# Shaping a nanobody against FlgC

FlgC is a rod protein of the bacterial flagellar basal body. The site considered here is largely helical, with hydrophobic side chains bordered by polar and charged ones, and strands along one edge. All structures and binding effects below are computed estimates that would need confirming by experiment.

Target sequence: MSEFNLFRLAGSGMDAQRIVLDVTAENIAGADAWTPRGVYRRRVAELSLDDRFGGLVQARVRESAEPVRWRYDPGNPRAERAGVHRGFVALSPVDTVAEMVALLNAERNYEADAAVLGVVKSGITHALDVERP

Starting nanobody: QVQLQESGGGLVQAGGSLRLSCAASGISFRYAVVAWYRQTPGKQRERIAIIANPNLIWYVDSVKGRFTISRDDAKNTMYLQMNSLIPEDTAVYYCNLLVNRGGRNQNFWGRGTQVTVSS

Backbone model:
């Protein structure tokens, strides 16, 4: 029973870290990308523990409240042509160095969860084989 | 050469507390899953606690709520705080590192420390 709880916890941990990896990679890719629809807004993967079934790791993705930054650059083709920010270029609030560190940490966490899952999965498979004639 | 050394075991009365420590040399805890196991004579070694990362911490049901696993990566040391001890907790306690390098899992084990809980 408790080995199955660890199995589910590790599997859900891997799924959650995959989401963190994807979001972090999107933030890095979006930080300097030009898009006609606007500047990239940072996304956050929030991890939490759901206490059901001995614990499950869940990830929820939301857009950060960090505001767009403005730089005066009227010669830039992306500069606003009218309004209160005329002559300003919108800049993403993403800190790509911080995102790269977060990416590395998420990769390490994913690999750690996968190692746990592998050890538990092998133990469960062995126990089932011994019990079956 | 990787070495793990447990400390903090001993004799304690039921209801008491102990804190086990495990110091590693020759390898960094930073990239490892850390765990505690225990074994009584004639039985298989039992996994009792794991910490892989801040979001993956697990305990076997018999110790949940009483034991707390932790790690201090800067000191290359892991801990097991054992509260509300009962005689059934009497065992040799082993620390374990699980490390994935190049897609291969490696286990490293300490020599164990005896914990005896008297009634």
């Amino acid at each position: 029973m408790s080995e199955f709880n660890l199995f589910r916890l590790a599997g859900s941990g891997m799924d959650a870290q995959r989401i963190v990896l994807d979001v972090t990679a999107e933030n890095i890719a979006g930080a300097d990308a030009w898009t006609p629809r606007g500047v990239y807004r940072r996304r956050v993967a929030e991890l939490s523990l759901d206490d059901r079934f001995g614990g499950l790791v869940q990830a929820r993705v939301r857009e950060s409240a960090e505001p767009v930054r403005w730089r005066y650059d009227p010669g830039n083709p992306r500069a606003e042509r009218a309004g209160v920010h005329r002559g300003f270029v919108a800049l993403s609030p993403v800190d790509t160095v911080a995102e790269m560190v977060a990416l590395l940490n998420a990769e390490r966490n994913y690999e750690a969860d996968a190692a746990v899952l592998g050890v538990v999965k092998s133990g469960i498979t062995h126990a089932l084989d011994v019990e079956r004639p | 050469q990787v070495q793990l050394q447990e400390s903090g075991g001993g004799l304690v009365q039921a209801g008491g507390s102990l804190r086990l420590s495990c110091a590693a040399s020759g390898i960094s805890f930073r990239y490892a899953v850390v765990a505690w196991y225990r074994q009584t004579p004639g039985k298989q070694r039992e996994r009792i606690a794991i910490i892989a990362n801040p979001n993956l911490i697990w305990y076997v049901d018999s110790v949940k709520g009483r034991f707390t696993i932790s790690r201090d990566d800067a000191k290359n040391t892991m801990y097991l705080q054992m509260n509300s001890l009962i005689p059934e907790d009497t065992a040799v306690y082993y620390c374990n590192l699980l490390v994935n390098r190049g897609g291969r899992n490696q286990n490293f084990w300490g020599r164990g420390t005896q914990v005896t809980v008297s009634s």

Numbering runs sequentially along each chain, not by an antibody scheme. In the starting model, the binder's CDR2 loop lay against target Leu6, Leu9 and their neighbours and hydrogen-bonded to Asp113. CDR1 met target Arg108, Ala112 and Val116, CDR3 reached target Ala115 and Val119, and framework Arg47 formed a salt bridge with target Glu3. Each variant was made from, and compared with, the best design so far, called the working design.

## 1. N100S

Binding was examined for N100S, and the prediction was a gain over the starting design. In CDR3, Asn100 had made no steady contact, whereas serine lightly touched target Glu111 and Ala115. The smaller side chain may have fitted better beside the helix, though such faint contacts explain little. N100S was carried forward.

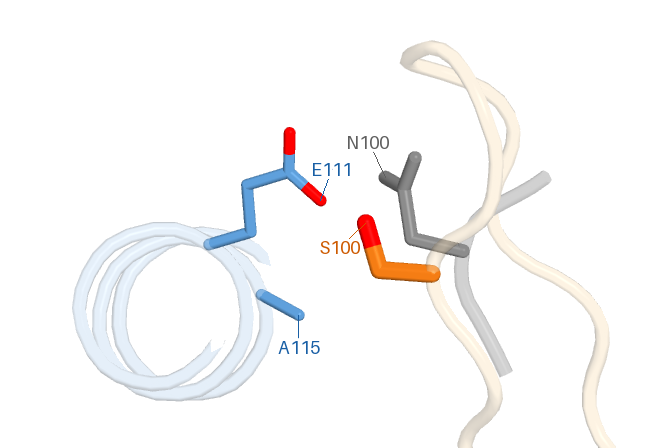
N100S, with the old side chain in gray, the new one in orange, and target Glu111 and Ala115 in blue. Dashes in these pictures mark polar contacts in a single prediction; a bond that most other predictions lack is treated as absent in the text.

## 2. V33A/N53T/L56T/I57T

V33A/N53T/L56T/I57T was a large predicted loss for binding. The pose shifted, and CDR1 position 33 traded target Ala112 and Val116 for Ala115. In CDR2, the hydrogen bond to target Asp113 passed from position 53 to Thr56, while Thr57 still only grazed target Leu9. Binder Trp58 also lost Leu9, so thinner hydrophobic packing was a plausible cause. The variant was dropped.

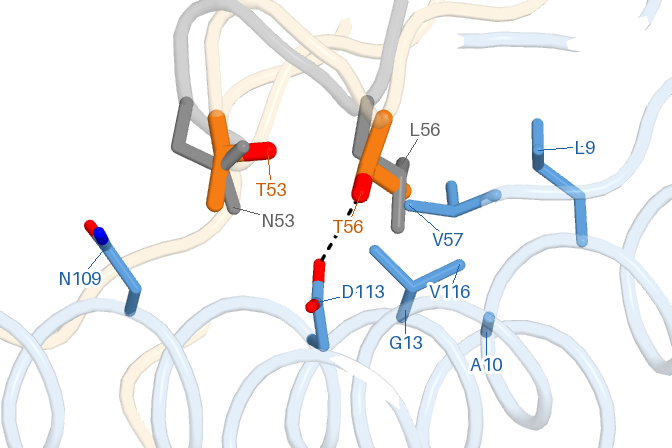
L56T and N53T, with target residues including Leu9, Asn109 and Asp113.

## 3. Y31W/I50W/N53D/L56V

Y31W/I50W/N53D/L56V was predicted to weaken binding greatly and was discarded. No reliable pose emerged, leaving the new contacts unknown. Tryptophan may have been too bulky where binder Ile50 had met target Leu6 and Val116, and Asp53 would have brought a negative charge toward target Asp113.

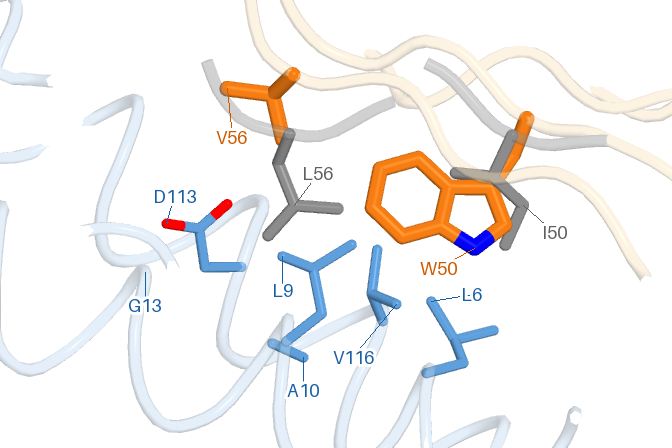
L56V and I50W laid onto the earlier design's pose, near target Leu6, Leu9, Asp113 and Val116.

## 4. I50F/N55M

With I50F/N55M, predicted binding went down sharply. Binder Asn55 had rested on target Leu47, but this variant could not be placed with confidence. Crowding by an aromatic ring at position 50 was again a possible cause, although the methionine could not be excluded. The working design stood.

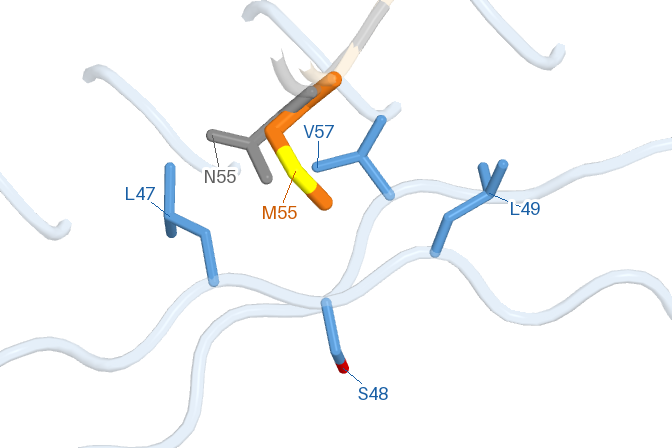
N55M, with target Leu47, Ser48, Leu49 and Val57.

## 5. Y31L/N55H

For Y31L/N55H, modelled binding came out about level with the working design. Leu31 gave up the tyrosine's packing on target Arg108, His55 kept the contact with target Leu47, and binder Ala52 picked up target Ala112. These changes may have offset one another. Neither substitution was kept.

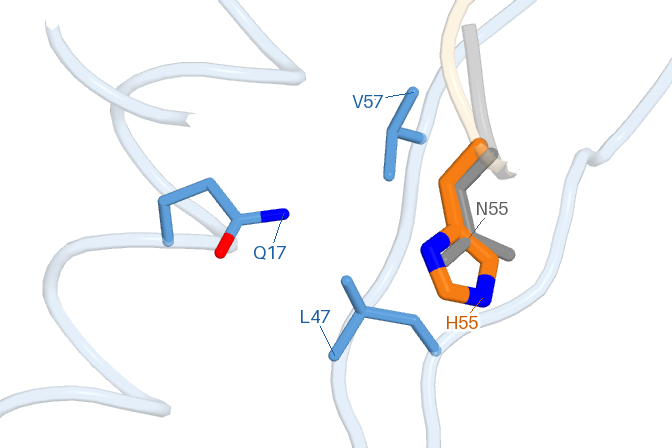
N55H, with target Gln17, Leu47 and Val57.

## 6. Y31F/N53S

Y31F/N53S was a predicted gain for binding. Where Tyr31 had packed only on target Arg108, phenylalanine also covered target Asn105 and Asn109. Ser53 kept the packing on Asn109 and the hydrogen bond to target Asp113, and added a backbone hydrogen bond to that aspartate. Binder Arg30 gained a hydrogen bond to target Asn105.

The shorter serine probably let the loop approach the carboxylate, while losing the hydroxyl may have let the ring settle along the helix. Their contributions were not separated, and both entered the working design.

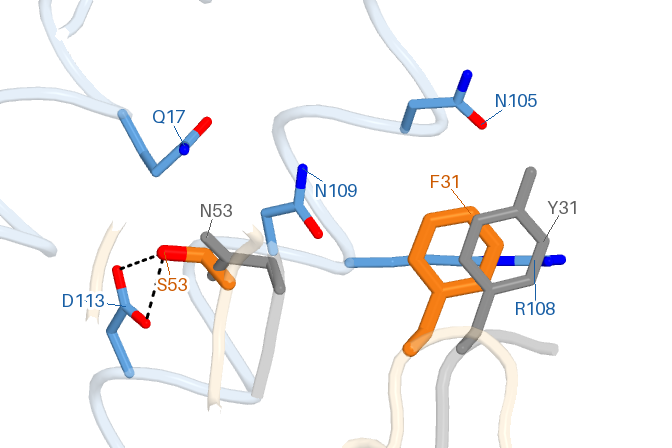
N53S and Y31F, with target Asn105, Arg108, Asn109 and Asp113.

## 7. S53N/P54S/I57L/F108Y

In the calculations, S53N/P54S/I57L/F108Y weakened binding severely and gave no dependable pose. Binder Pro54 and Ile57 had only brushed the target, and Phe108 had made no steady contact. Losing Ser53 along with the proline's rigidity may have unsettled CDR2 beside target Asp113. Nothing was retained.

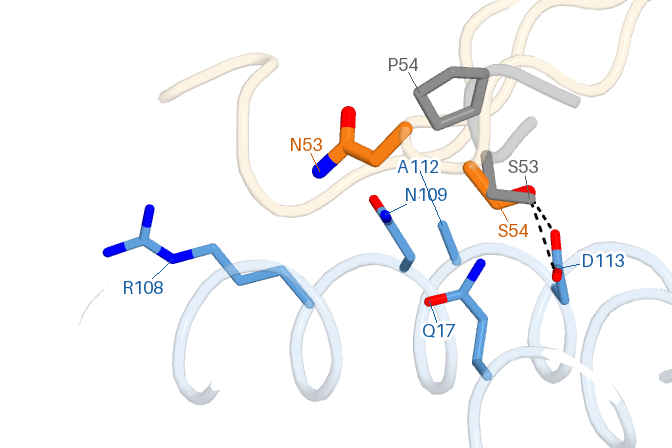
S53N and P54S, with target residues including Asn109, Ala112 and Asp113.

## 8. F29I/S53N/S100N/N107E

Predicted binding fell with F29I/S53N/S100N/N107E. Binder positions 29 and 107 still lacked steady contacts, and position 100 remained marginal. Asn53 lost the backbone hydrogen bond to target Asp113, and binder Phe31 lost target Asn109. This fitted a preference for serine at position 53 without proving it, and the working design was unchanged.

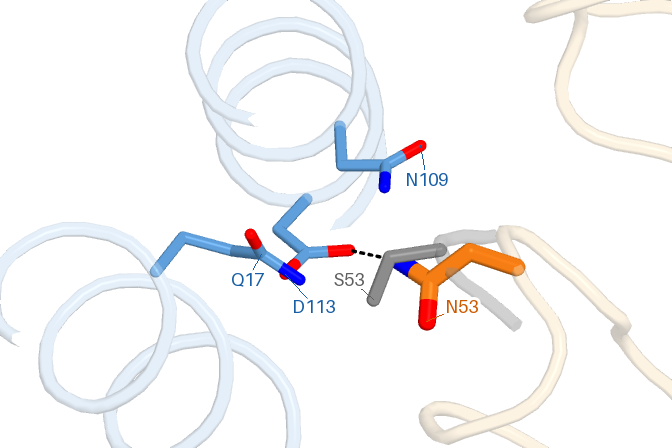
S53N, with target Gln17, Asn109 and Asp113.

## 9. I50L

When I50L was examined, the result was near parity in predicted binding. Leucine kept this CDR2 position on target Val116 but lost Leu6, and binder Arg30 lost its hydrogen bond to target Asn105. The position apparently tolerated an aliphatic side chain of the same size but different branching. Ile50 stayed in the working design.

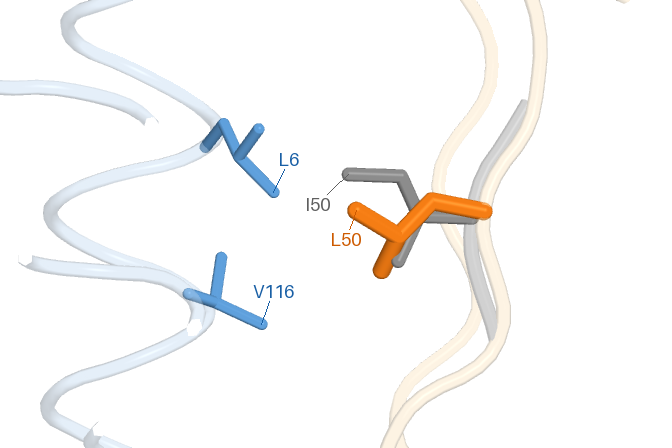
I50L, with target Leu6 and Val116.

## 10. R101Q/N107Q

R101Q/N107Q was a large loss for computed binding and was rejected. In CDR3, Arg101 had sat near the like charge of target Arg108, and Asn107 had made no steady contact. Removing a repulsion would ordinarily help, yet no trustworthy pose was found. The contacts did not explain this result.

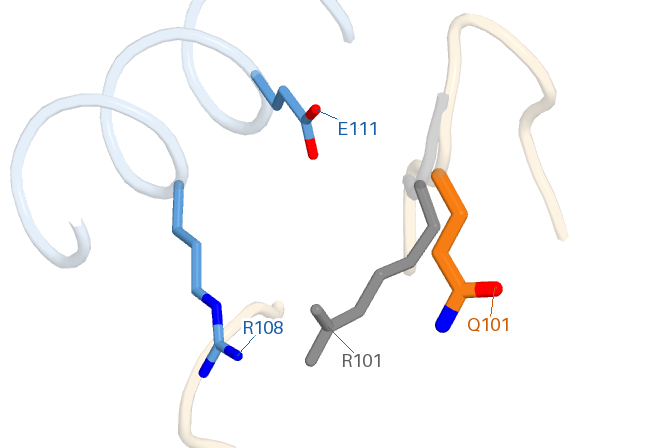
R101Q laid onto the earlier design's pose, with target Arg108 and Glu111.

## 11. A52H/N55L/S100V/R101D

A52H/N55L/S100V/R101D was predicted to weaken binding. His52 hydrogen-bonded to target Asp113, Leu55 added target Val57, and Val100 packed on target Glu111, while Asp101 found no steady partner. However, the binder shifted, and its Phe31, Arg47 and Ile50 lost packing on target Asn109, Leu6 and Val116, respectively. The larger side chains may have won local contacts at the expense of overall fit. None was kept.

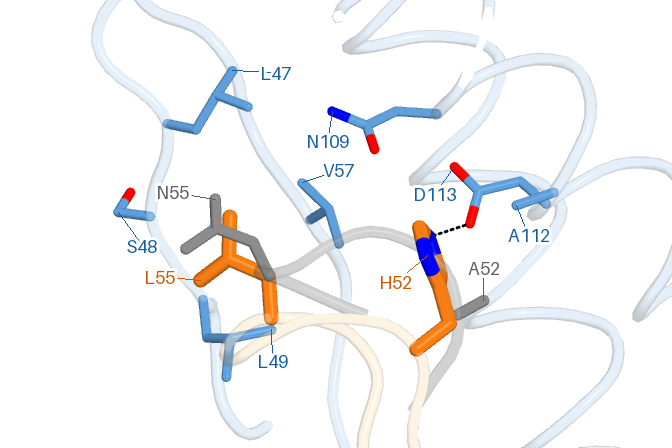
N55L and A52H, with target residues including Leu47, Val57, Ala112 and Asp113.

## 12. I50L/L56T/Y59R/L98I

With I50L/L56T/Y59R/L98I, predicted binding went up. Thr56 gave up target Ala10 and Val57 but stayed on Leu9 and added a hydrogen bond to Asp113. Arg59 formed a salt bridge with target Asp51, where tyrosine had had no steady partner. Leu50 kept target Leu6 but lost Val116, and Ile98 left target Ala115, which binder Asn105 now engaged.

Threonine's methyl and hydroxyl plausibly suited the border between hydrophobic and charged surface. Yet L56T had also been part of the loss in variant 2, so context seemed to matter. All four substitutions were carried forward together.

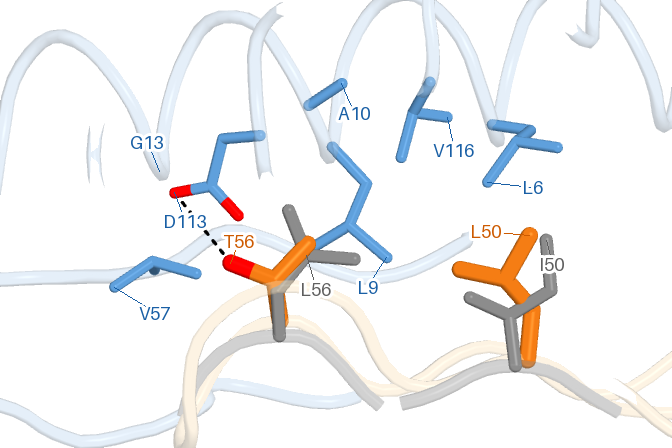
L56T and I50L, with target residues including Leu6, Leu9, Asp113 and Val116.

## 13. R30H/F31Q/N55W/T56Q

For R30H/F31Q/N55W/T56Q, the modelled result was a large loss of binding relative to the working design. His30 hydrogen-bonded to target Arg108 instead of Asn105, Gln31 retained only Arg108, and Trp55 reached no new partner. Gln56 lost the hydrogen bond to target Asp113, and binder Ser53 lost its backbone bond there. Erosion of both the ring packing and this polar network probably contributed. The variant was set aside.

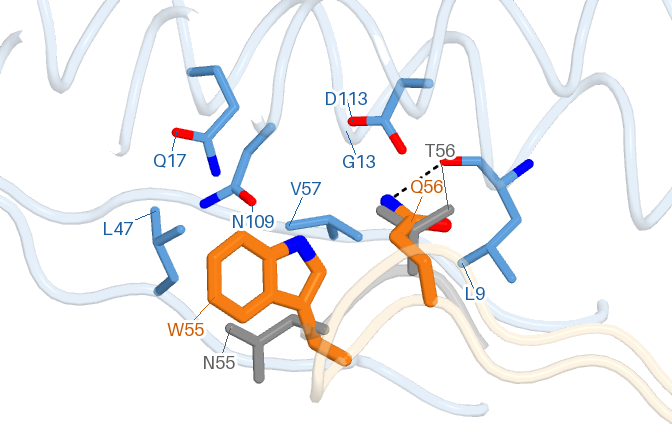
T56Q and N55W, with target residues including Leu9, Leu47, Val57 and Asp113.

## 14. N105V

N105V was roughly binding-neutral in the prediction. In CDR3, valine lost the asparagine's packing on target Ala115 and its hydrogen bond to that residue's backbone. Binder Arg59 also lost its salt bridge. New packing of binder Leu50 on target Val116, and of binder Arg101 on target Arg108, may have compensated. The working design kept Asn105.

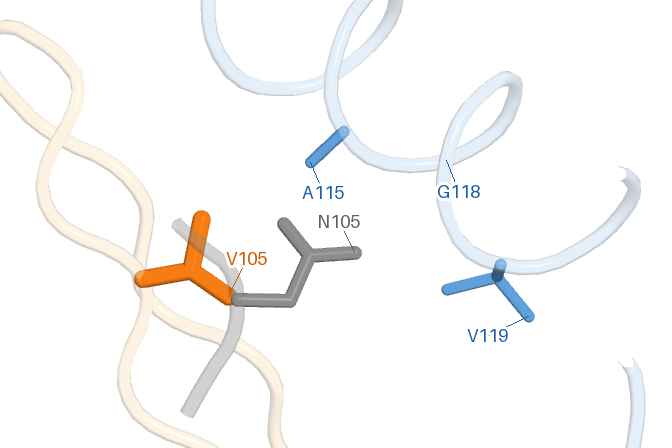
N105V, with target Ala115, Gly118 and Val119.

## 15. F31L/I57W/N105Q/N107K

F31L/I57W/N105Q/N107K was computed to weaken binding greatly. Leu31 held none of the phenylalanine's contacts. Trp57 packed on target Leu49, Gln105 moved from target Ala115 to Gly118, and Lys107 merely grazed target Ser122. Binder Arg47 and Trp58 lost target Leu6 and Leu9, respectively, so peripheral contacts seemed a poor exchange for central ones. The variant was not adopted.

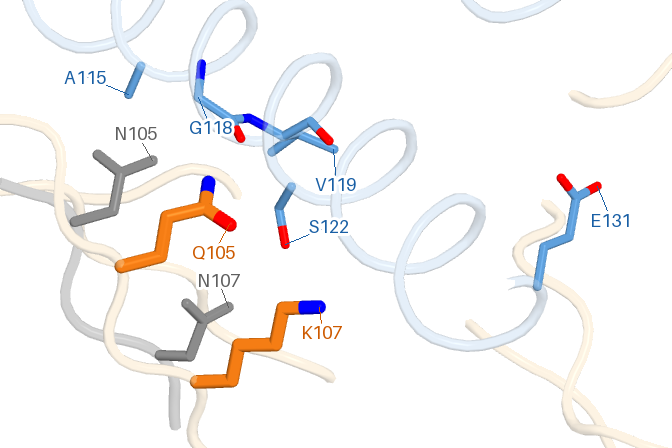
N105Q and N107K, with target residues including Ala115, Gly118, Ser122 and Glu131.

## 16. L50I/S53N/T56L/W58V

Expected binding dropped steeply with L50I/S53N/T56L/W58V, and no convincing pose remained. The first three substitutions restored starting residues, including two that had bonded less extensively to target Asp113. Valine was probably also too small to replace Trp58 across target Leu6 and Leu9, though this was not tested alone. The working design stood.

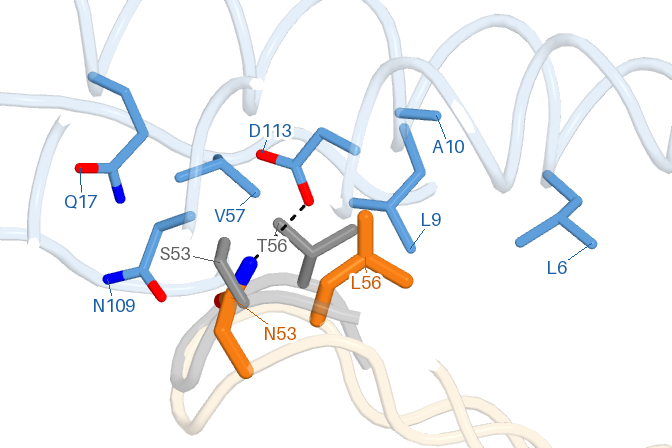
T56L and S53N, with target residues including Leu9, Asn109 and Asp113.

## 17. N55R/I57H

Binding was examined for N55R/I57H, and the prediction was a loss. Arg55 kept the packing on target Leu47 and Val57 and added a hydrogen bond to the Leu47 backbone. His57, like isoleucine, only skimmed target Leu9 and Leu49. The contacts offered no clear reason for the decline, and neither substitution was kept.

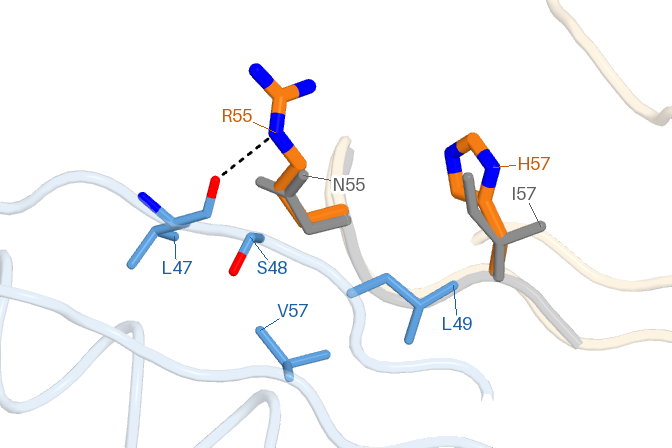
N55R and I57H, with target Leu47, Ser48, Leu49 and Val57.

## What FlgC wants from a binder

The best design was variant 12, predicted to bind far better than the start, with a confidently modelled interface. It carried Y31F/I50L/N53S/L56T/Y59R/L98I/N100S.

Final nanobody: QVQLQESGGGLVQAGGSLRLSCAASGISFRFAVVAWYRQTPGKQRERIALIASPNTIWRVDSVKGRFTISRDDAKNTMYLQMNSLIPEDTAVYYCNLIVSRGGRNQNFWGRGTQVTVSS

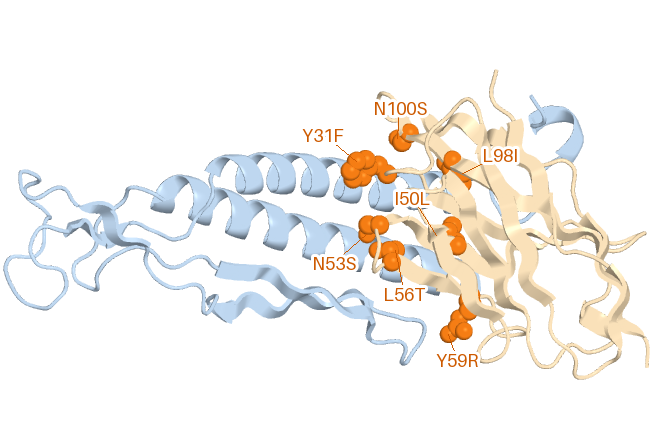
The final complex, with the target in pale blue, the binder in pale orange, and side chains that differ from the start as orange spheres.

The predictions favored an interface carried mainly by CDR2, with small hydroxyl-bearing residues, Ser53 and Thr56, bonding to target Asp113 beside a compact Ala52. Around this polar centre they favored hydrophobic cover: Trp58 on target Leu6 and Leu9, leucine or isoleucine at position 50, and Val33 on target Ala112 and Val116. In CDR1, Phe31 spread across target Asn105, Arg108 and Asn109.

At the edges, binder Arg47 and Arg59 paired with target Glu3 and Asp51, although the latter bridge appeared replaceable. In CDR3, the small Ser100 was the only substitution shown to improve predicted binding by itself.

The predictions disfavored variants that put aromatic rings at binder position 50, restored Asn53, shrank Val33 or Trp58, or replaced Phe31. Variants altering binder Ile57, Arg101 or Asn107 also fared poorly, despite the sparse contacts of those residues. These cautions are inferences from combined substitutions. Overall, the models favored preserving the fit around target Asp113 and its hydrophobic neighbours over adding contacts with larger side chains.